# Designing a nanobody against an aspartyl protease

Target, an aspartyl protease from Chloroflexota: MEPGAMGFVHVNIRLSNPSEPDRAEEVNVLVDTGATLSVFPSGLLDRLGIQRTGQRRLRGFGGVIMRATGTVNLTYGGEVAGVTAVFGEDSDPTVMGVTALESLGFNVNPVAGGLDRVEMLI

Starting binder, a 118-residue nanobody: QVQLQESGGGLVQAGGSLRLSCAASGTISRFFLMGWYRQAPGKERELVAGIYYDGSTKYADSVKSRFTISRDNAKNTVYLQMNSLKPEDTAVYYCAAQRGHLSDDEYWGQGTQVTVSS

A model of the two together, with the target as the first chain:
């Protein structure tokens, strides 16, 4: 196993309910630059009170599947972003996708095994 | 730019074994998920086995305990060891890869024929 060698890094983030900010949990996630949407365990999202407000056709390994989605706040490095997340089933790993990464303003640093803030120069 | 090339298919008697290989070439050196599907004539393509970025594996119930998926990261290649083959395993076997979890970025090989005679 070559951790951090190919754009796959793990970080800890805080998930919270946008309507109830005190309902929050820390979670270790794979930063998955190949995935558009973040996927979190349904049990975790349910504990946070995240509502299933949509669903999405997605490509699982085995064909097209349907998953529920909802809105959750992610916090990392002092930045907060509200994103659409997939309610993951038991077979789904916990991942932070590209939309979350970009909304938080970070890039992957595979050498250091973490995330670098994208600086705003203007 | 990813190209998947399967090899190792062929004709084998029931009870026999085959080892399929899938070599990935191109600019992506690691996939979130790689694995094998198969499609018999007149049937839908079905999952056989997959291996995730962290080495964990998944198998269809029909091949569990008989098939083993593995990966050589240095060669960017996945293997499917197929033991105790049955005539119902006869199909075209396709290598597939996903760049990210639940990603539309998926790649497919051209397929390799496995024929199991009784």
């Amino acid at each position: 196993m070559e951790p951090g060698a190919m754009g796959f890094v793990h970080v800890n983030i805080r998930l919270s309910n946008p309507s109830e900010p005190d309902r929050a949990e820390e979670v270790n996630v794979l930063v998955d630059t190949g995935a558009t949407l973040s996927v979190f365990p349904s049990g975790l999202l349910d504990r946070l009170g995240i509502q299933r407000t949509g669903q999405r056709r997605l490509r699982g390994f085995g064909g097209v599947i349907m998953r529920a989605t909802g809105t959750v706040n992610l916090t990392y490095g002092g930045e907060v972003a509200g994103v659409t997340a997939v309610f993951g089933e038991d077979s789904d790993p916990t991942v932070m996708g590209v939309t979350a990464l970009e909304s938080l303003g970070f890039n992957v640093n595979p050498v250091a095994g973490g995330l670098d803030r994208v600086e705003m120069l203007i | 730019q990813v190209q998947l090339q399967e090899s190792g298919g062929g004709l084998v008697q029931a009870g026999g074994s085959l080892r399929l290989s899938c070599a990935a070439s191109g600019t992506i050196s690691r996939f979130f998920l790689m694995g094998w599907y198969r499609q018999a004539p007149g049937k839908e393509r079905e999952l056989v086995a997959g291996i995730y970025y962290d080495g964990s594996t998944k198998y269809a119930d029909s091949v569990k305990s008989r098939f083993t998926i593995s990966r050589d990261n240095a060669k960017n290649t996945v293997y499917l060891q197929m033991n105790s083959l049955k005539p119902e395993d006869t199909a075209v076997y396709y290598c597939a890869a996903q760049r990210g979890h639940l990603s539309d970025d998926e790649y497919w090989g051209q397929g390799t024929q496995v024929t199991v005679s009784s």

The site spans target strands, carrying F8, L30, V39, L58, R59 and V95, and loops, carrying G34, F61, D92 and P93. Initially, the binder's CDR1 touches target F8 and F61, CDR2 meets H10 and L30, and framework residues Y37 and L47 also lie against F61. CDR3 runs past target D32, G34 and R59. Numbering is sequential along each chain and follows no antibody scheme.

All structures and binding outcomes here are computed predictions, not measurements. Each design makes replacements in the running best, at first the starting binder.

## Design 1

Q: Is predicted binding worse or better with F32G and D54T?

A: Worse. Binder F32, in CDR1, rests against target F8, L30 and P93, while binder D54, in CDR2, has no consistent partner. The variant cannot be placed reliably, so its contacts are unknown. Removing a ring from a nonpolar patch is the likelier cause, though D54T may contribute.

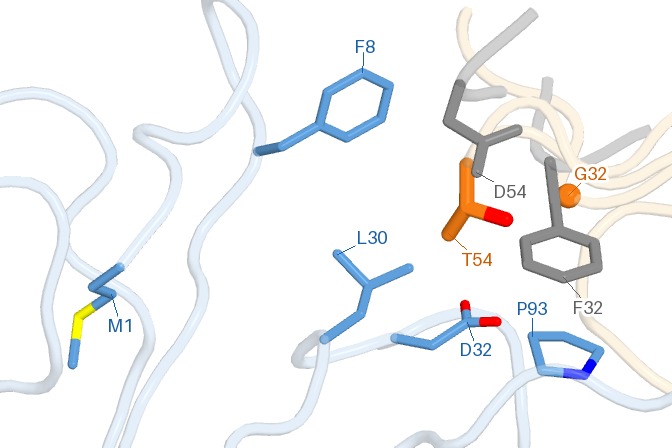
F32G and D54T near target F8, L30 and P93, with old side chains gray, new ones orange and target residues blue. The close-ups each come from a single predicted structure, whose polar contacts are dashed; the text goes by what most predictions agree on, which may be fewer bonds.

## Design 2

Q: Would R30I and L102N be expected to raise or lower binding?

A: Lower it sharply, most likely. In the running best, CDR1 residue R30 lies against target F8, and CDR3 residue L102 against target L58. No dependable pose emerges for the variant. Asparagine's polar amide is plausibly a poor partner for a leucine, but the two effects cannot be separated.

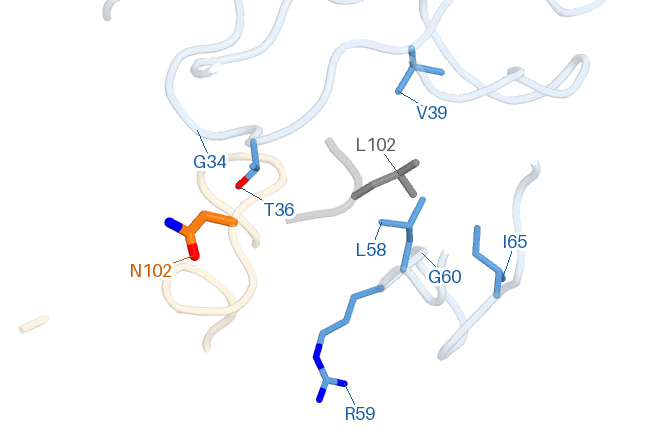
L102N near target V39, L58 and I65, with the variant laid onto the earlier design's pose.

## Design 3

Q: What consequence do L33I and H101F have for predicted binding?

A: It becomes much stronger, and this design is the new running best. Binder I33 touches target F61, as leucine did. Binder F101 keeps histidine's backbone hydrogen bond to target D32 and its packing against V39, D92, P93 and V95, but gives up the hydrogen bond to D92. Binder R71 also gains a salt bridge to target E2. A phenyl ring probably suits this largely nonpolar pocket better than imidazole, although neither replacement is tested alone.

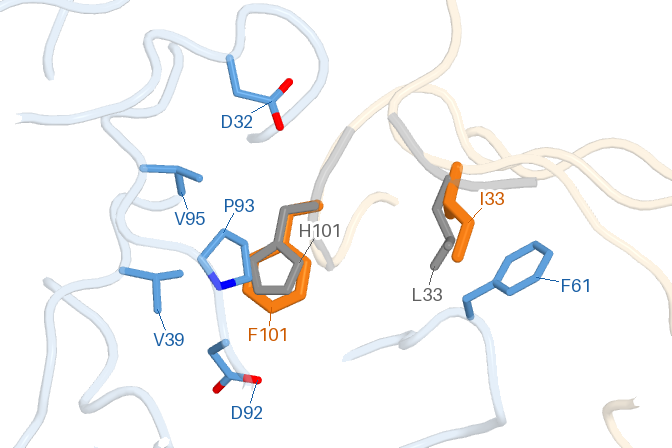
H101F and L33I with target D32, V39, F61, D92, P93 and V95.

## Design 4

Q: In predicted binding, is the R30Y and A96F variant an improvement or a regression?

A: A regression. Binder Y30 lies against target M6 and G7 instead of F8. At the base of CDR3, F96 touches target F61, which alanine already does. The salt bridge from binder R71 disappears. The larger rings may shift the fit without adding useful packing.

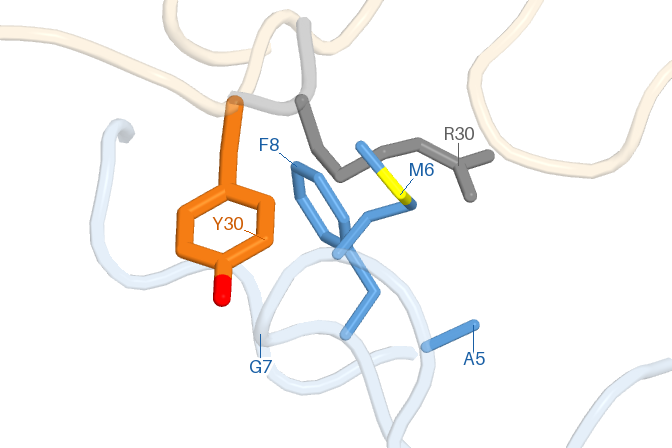
R30Y beside target A5, M6, G7 and F8.

## Design 5

Q: Could I33V and G35N cost the binder some of its modelled grip?

A: Yes, the grip loosens. Binder V33 still touches target F61, and N35 presses on the ring that glycine only grazes. Elsewhere, binder R30 leaves target F8, R71 loses its salt bridge, and S103 loses its hydrogen bond to the target's G34 backbone. An added polar side chain beside F61 may nudge the whole binder out of position.

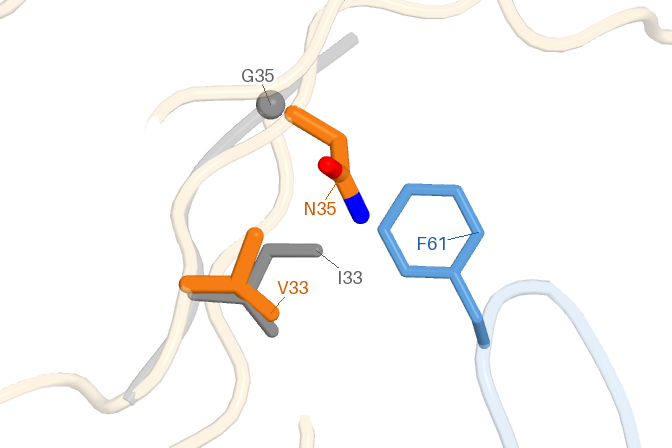
I33V and G35N around target F61.

## Design 6

Q: Does computed binding get worse or better with I33S and Q98L?

A: Much worse. Binder S33 scarcely reaches target F61. In CDR3, L98 retains glutamine's packing on F61 but cannot make its hydrogen bond to the backbone of target R59. Binder Y53 also leaves target H10. Losing that hydrogen bond, thinning the cover on F61, or both could explain the drop.

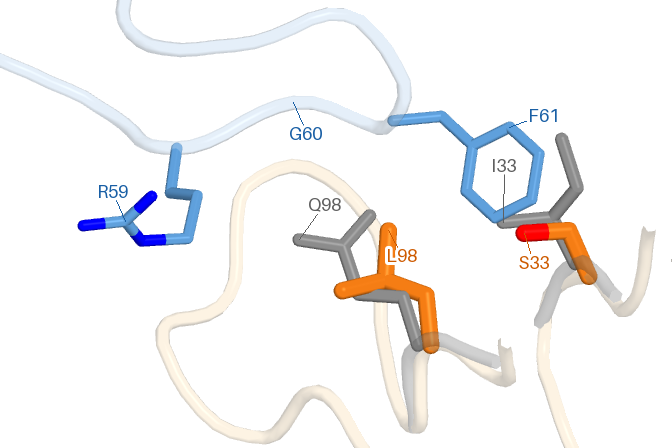
Q98L and I33S beside target R59, G60 and F61.

## Design 7

Q: Relative to the running best, should G50D and G100D raise or lower predicted binding?

A: Lower it, and by a lot. Binder G50, in CDR2, makes no regular contact, while G100, in CDR3, skims target D32, G34 and A35. The variant has no trustworthy pose. Aspartate at binder position 100 could crowd this spot and repel target D32, though G50D may do harm of its own.

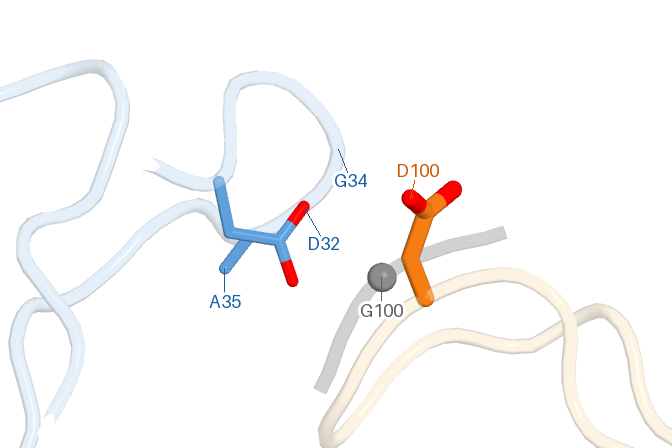
G100D next to target D32, G34 and A35.

## Design 8

Q: What effect do F32Y and I33A have on predicted binding?

A: Essentially none, and the running best stays. Binder Y32 keeps target P93 but leaves F8 and L30. Binder A33 still touches target F61, which binder Y52 now joins. Binder Y53 loses target H10, and the salt bridges from binder R71 and D104 vanish. The contacts do not readily explain why so many losses cost so little.

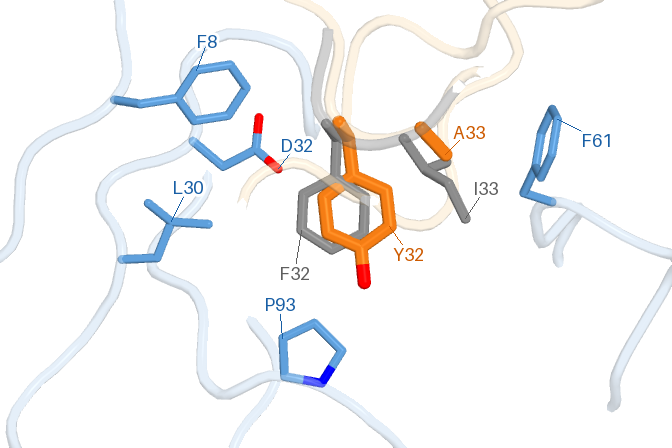
F32Y and I33A with target F8, L30, F61 and P93.

## Design 9

Q: Is the D54R and S103D variant a predicted improvement or regression?

A: A large regression. Binder position 54 trades contact with target M1 for packing and a hydrogen bond with H10. Binder D103 only brushes target G34 and R59, losing serine's hydrogen bond to the G34 backbone. Binder R99 also leaves G34, and the R71 and D104 salt bridges break. Unlike serine, a charged aspartate cannot donate a side-chain hydrogen bond, which may unsettle CDR3.

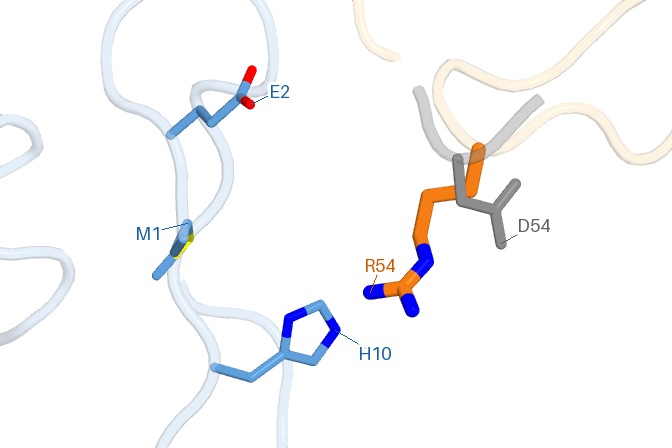
D54R near target M1, E2 and H10.

## Design 10

Q: Could Q98W and E106L weaken the binder's predicted hold?

A: Yes, it loosens greatly. In the running best, binder Q98 bonds to the backbone of target R59 and touches F61, while binder E106 lies along R59 and forms a salt bridge with it. The variant's placement is uncertain. Tryptophan may be too bulky to take over glutamine's role, but the removed charge is also a suspect.

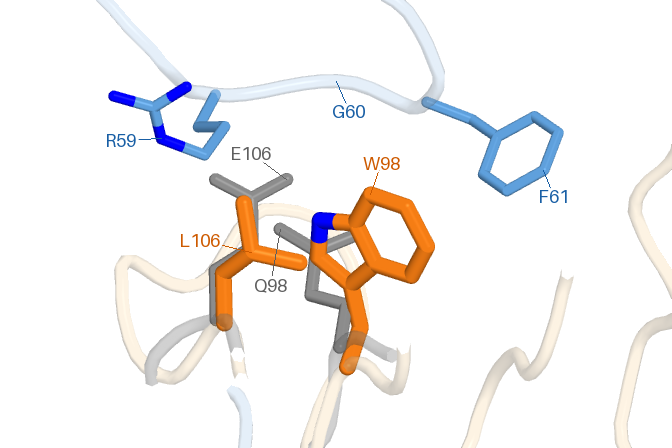
Q98W and E106L beside target R59, G60 and F61.

## Design 11

Q: Is binding predicted to be worse or better with D54G and G100L?

A: Far worse. Binder D54 touches target M1 and G100 passes close to target D32, G34 and A35, but the variant finds no convincing pose. Leucine is uncharged, so if position 100 is responsible here and in design 7, size or backbone shape probably matters more than charge.

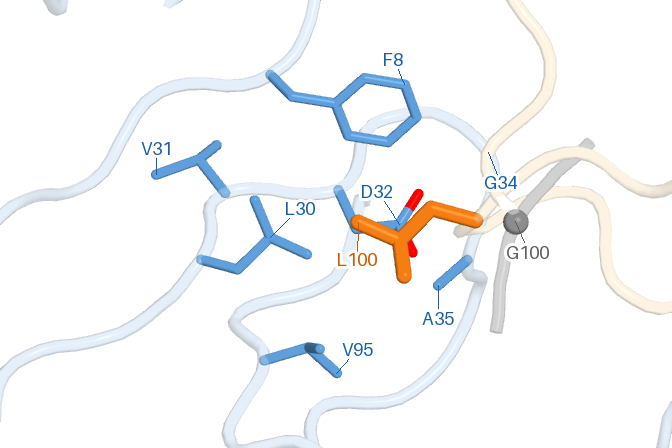
G100L near target D32, G34 and A35, with the variant laid onto the earlier design's pose.

## Design 12

Q: Would R30F and G100K be expected to raise or lower binding?

A: Lower it steeply, most likely. The replacements remove the binder arginine lying on target F8 and put lysine near target D32, and the resulting pose is unreliable. Acidic, nonpolar and basic side chains at binder position 100 all accompany large drops. That suggests a need for glycine, although each comes with a second replacement.

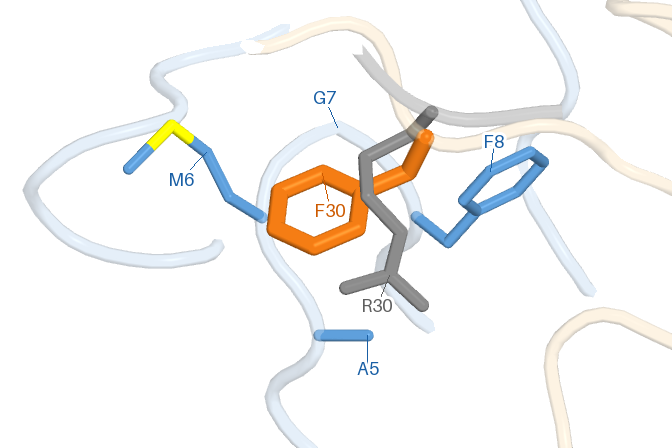
R30F near target M6, G7 and F8, with the variant laid onto the earlier design's pose.

## Design 13

Q: What do R30S and E106L do to predicted binding?

A: It becomes stronger, and both replacements enter the running best. Binder S30 leaves target F8, hydrogen-bonds to the backbone of G4 and touches A5. Binder L106 gives up the salt bridge but lies against both target R59 and F61. A short polar side chain plausibly suits the exposed backbone, and leucine the nonpolar surface, but the credit cannot be divided. Because E106L appears here too, Q98W becomes the likelier cause of the drop in design 10.

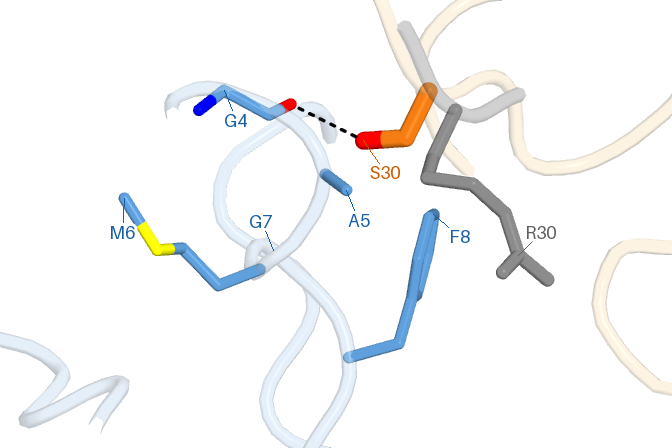
R30S beside target G4, A5 and F8.

## Design 14

Q: In computed binding, is the I33T and D105E variant an improvement or a regression?

A: Neither; it performs on par and is not kept. Binder T33 still touches target F61, and position 105 stays without a regular partner. Hydrogen bonds from binder Q98 to the target's F61 backbone and from binder S103 to G34 disappear, so neither seems essential alone. With alanine and threonine apparently tolerated at position 33, suspicion in designs 5 and 6 shifts toward G35N and Q98L.

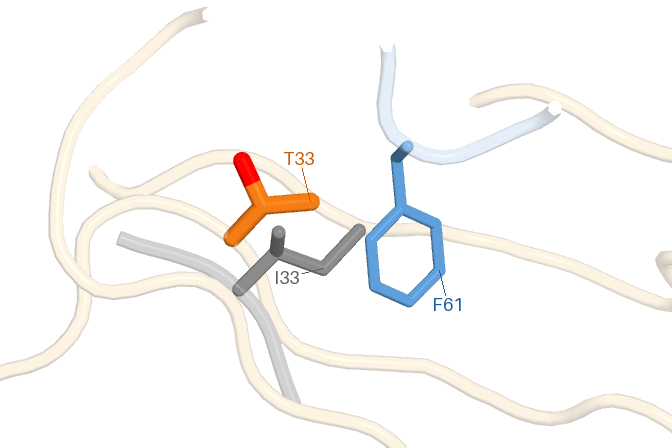
I33T next to target F61.

## Design 15

Q: Could S29T and D104N cost the binder any predicted grip?

A: No, the grip stays about as before, and so does the running best. Binder S29 grazes target P3 and G4, while T29 has no lasting contact. Binder D104 by now only brushes target R59, as does N104. Both positions seem too peripheral for mild replacements to matter.

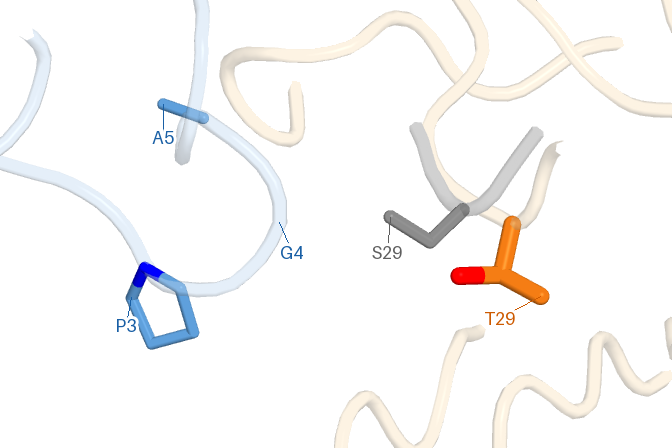
S29T near target P3, G4 and A5.

## Design 16

Q: Is modelled binding worse or better with F32R and L102A?

A: Much worse. Binder R32 keeps only target P93, and A102 touches target L58 but no longer reaches I65. Binder F101 loses target V95, and S103 its bond to G34. Tyrosine at position 32 also leaves target F8 and L30 without a net penalty, so arginine's charge or the shortened side chain at 102 is a likelier explanation.

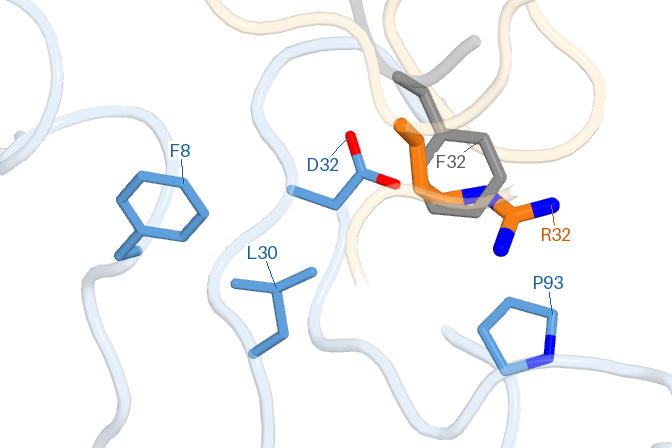
F32R with target F8, L30, D32 and P93.

## The overall best

Design 13 is the overall best, carrying R30S, L33I, H101F and E106L. Its predicted binding is far better than the starting binder's, with moderate confidence in the modelled interface.

Final sequence: QVQLQESGGGLVQAGGSLRLSCAASGTISSFFIMGWYRQAPGKERELVAGIYYDGSTKYADSVKSRFTISRDNAKNTVYLQMNSLKPEDTAVYYCAAQRGFLSDDLYWGQGTQVTVSS

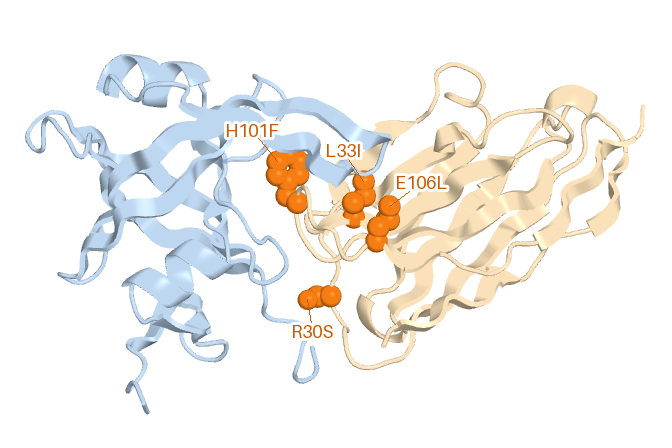
The whole final complex, with the target pale blue, the binder pale orange and side chains that differ from the start as orange spheres.

## What this target wants

Because replacements come in pairs, preferences at single positions are inferences. The predictions favor a nonpolar CDR3 core, with binder F101 among target V39, P93 and V95, and binder L102 against target L58 and I65. They also favor nonpolar packing around target F61, supplied by binder I33, Y37, L47, A96 and L106, with some latitude at position 33. Binder position 32 appears to suit an aromatic ring beside target P93.

The favored polar contacts go to the target's backbone: binder S30 to G4, Q98 to R59 and F61, F101 to D32, and S103 to G34. Salt bridges to target R59 seem dispensable.

The predictions argue against adding a side chain at binder G100, replacing Q98 with a nonpolar residue, or making L102 small or polar. More tentatively, they disfavor aspartate at 103, glycine or arginine at 32, asparagine at 35 and bulky nonpolar residues at 30.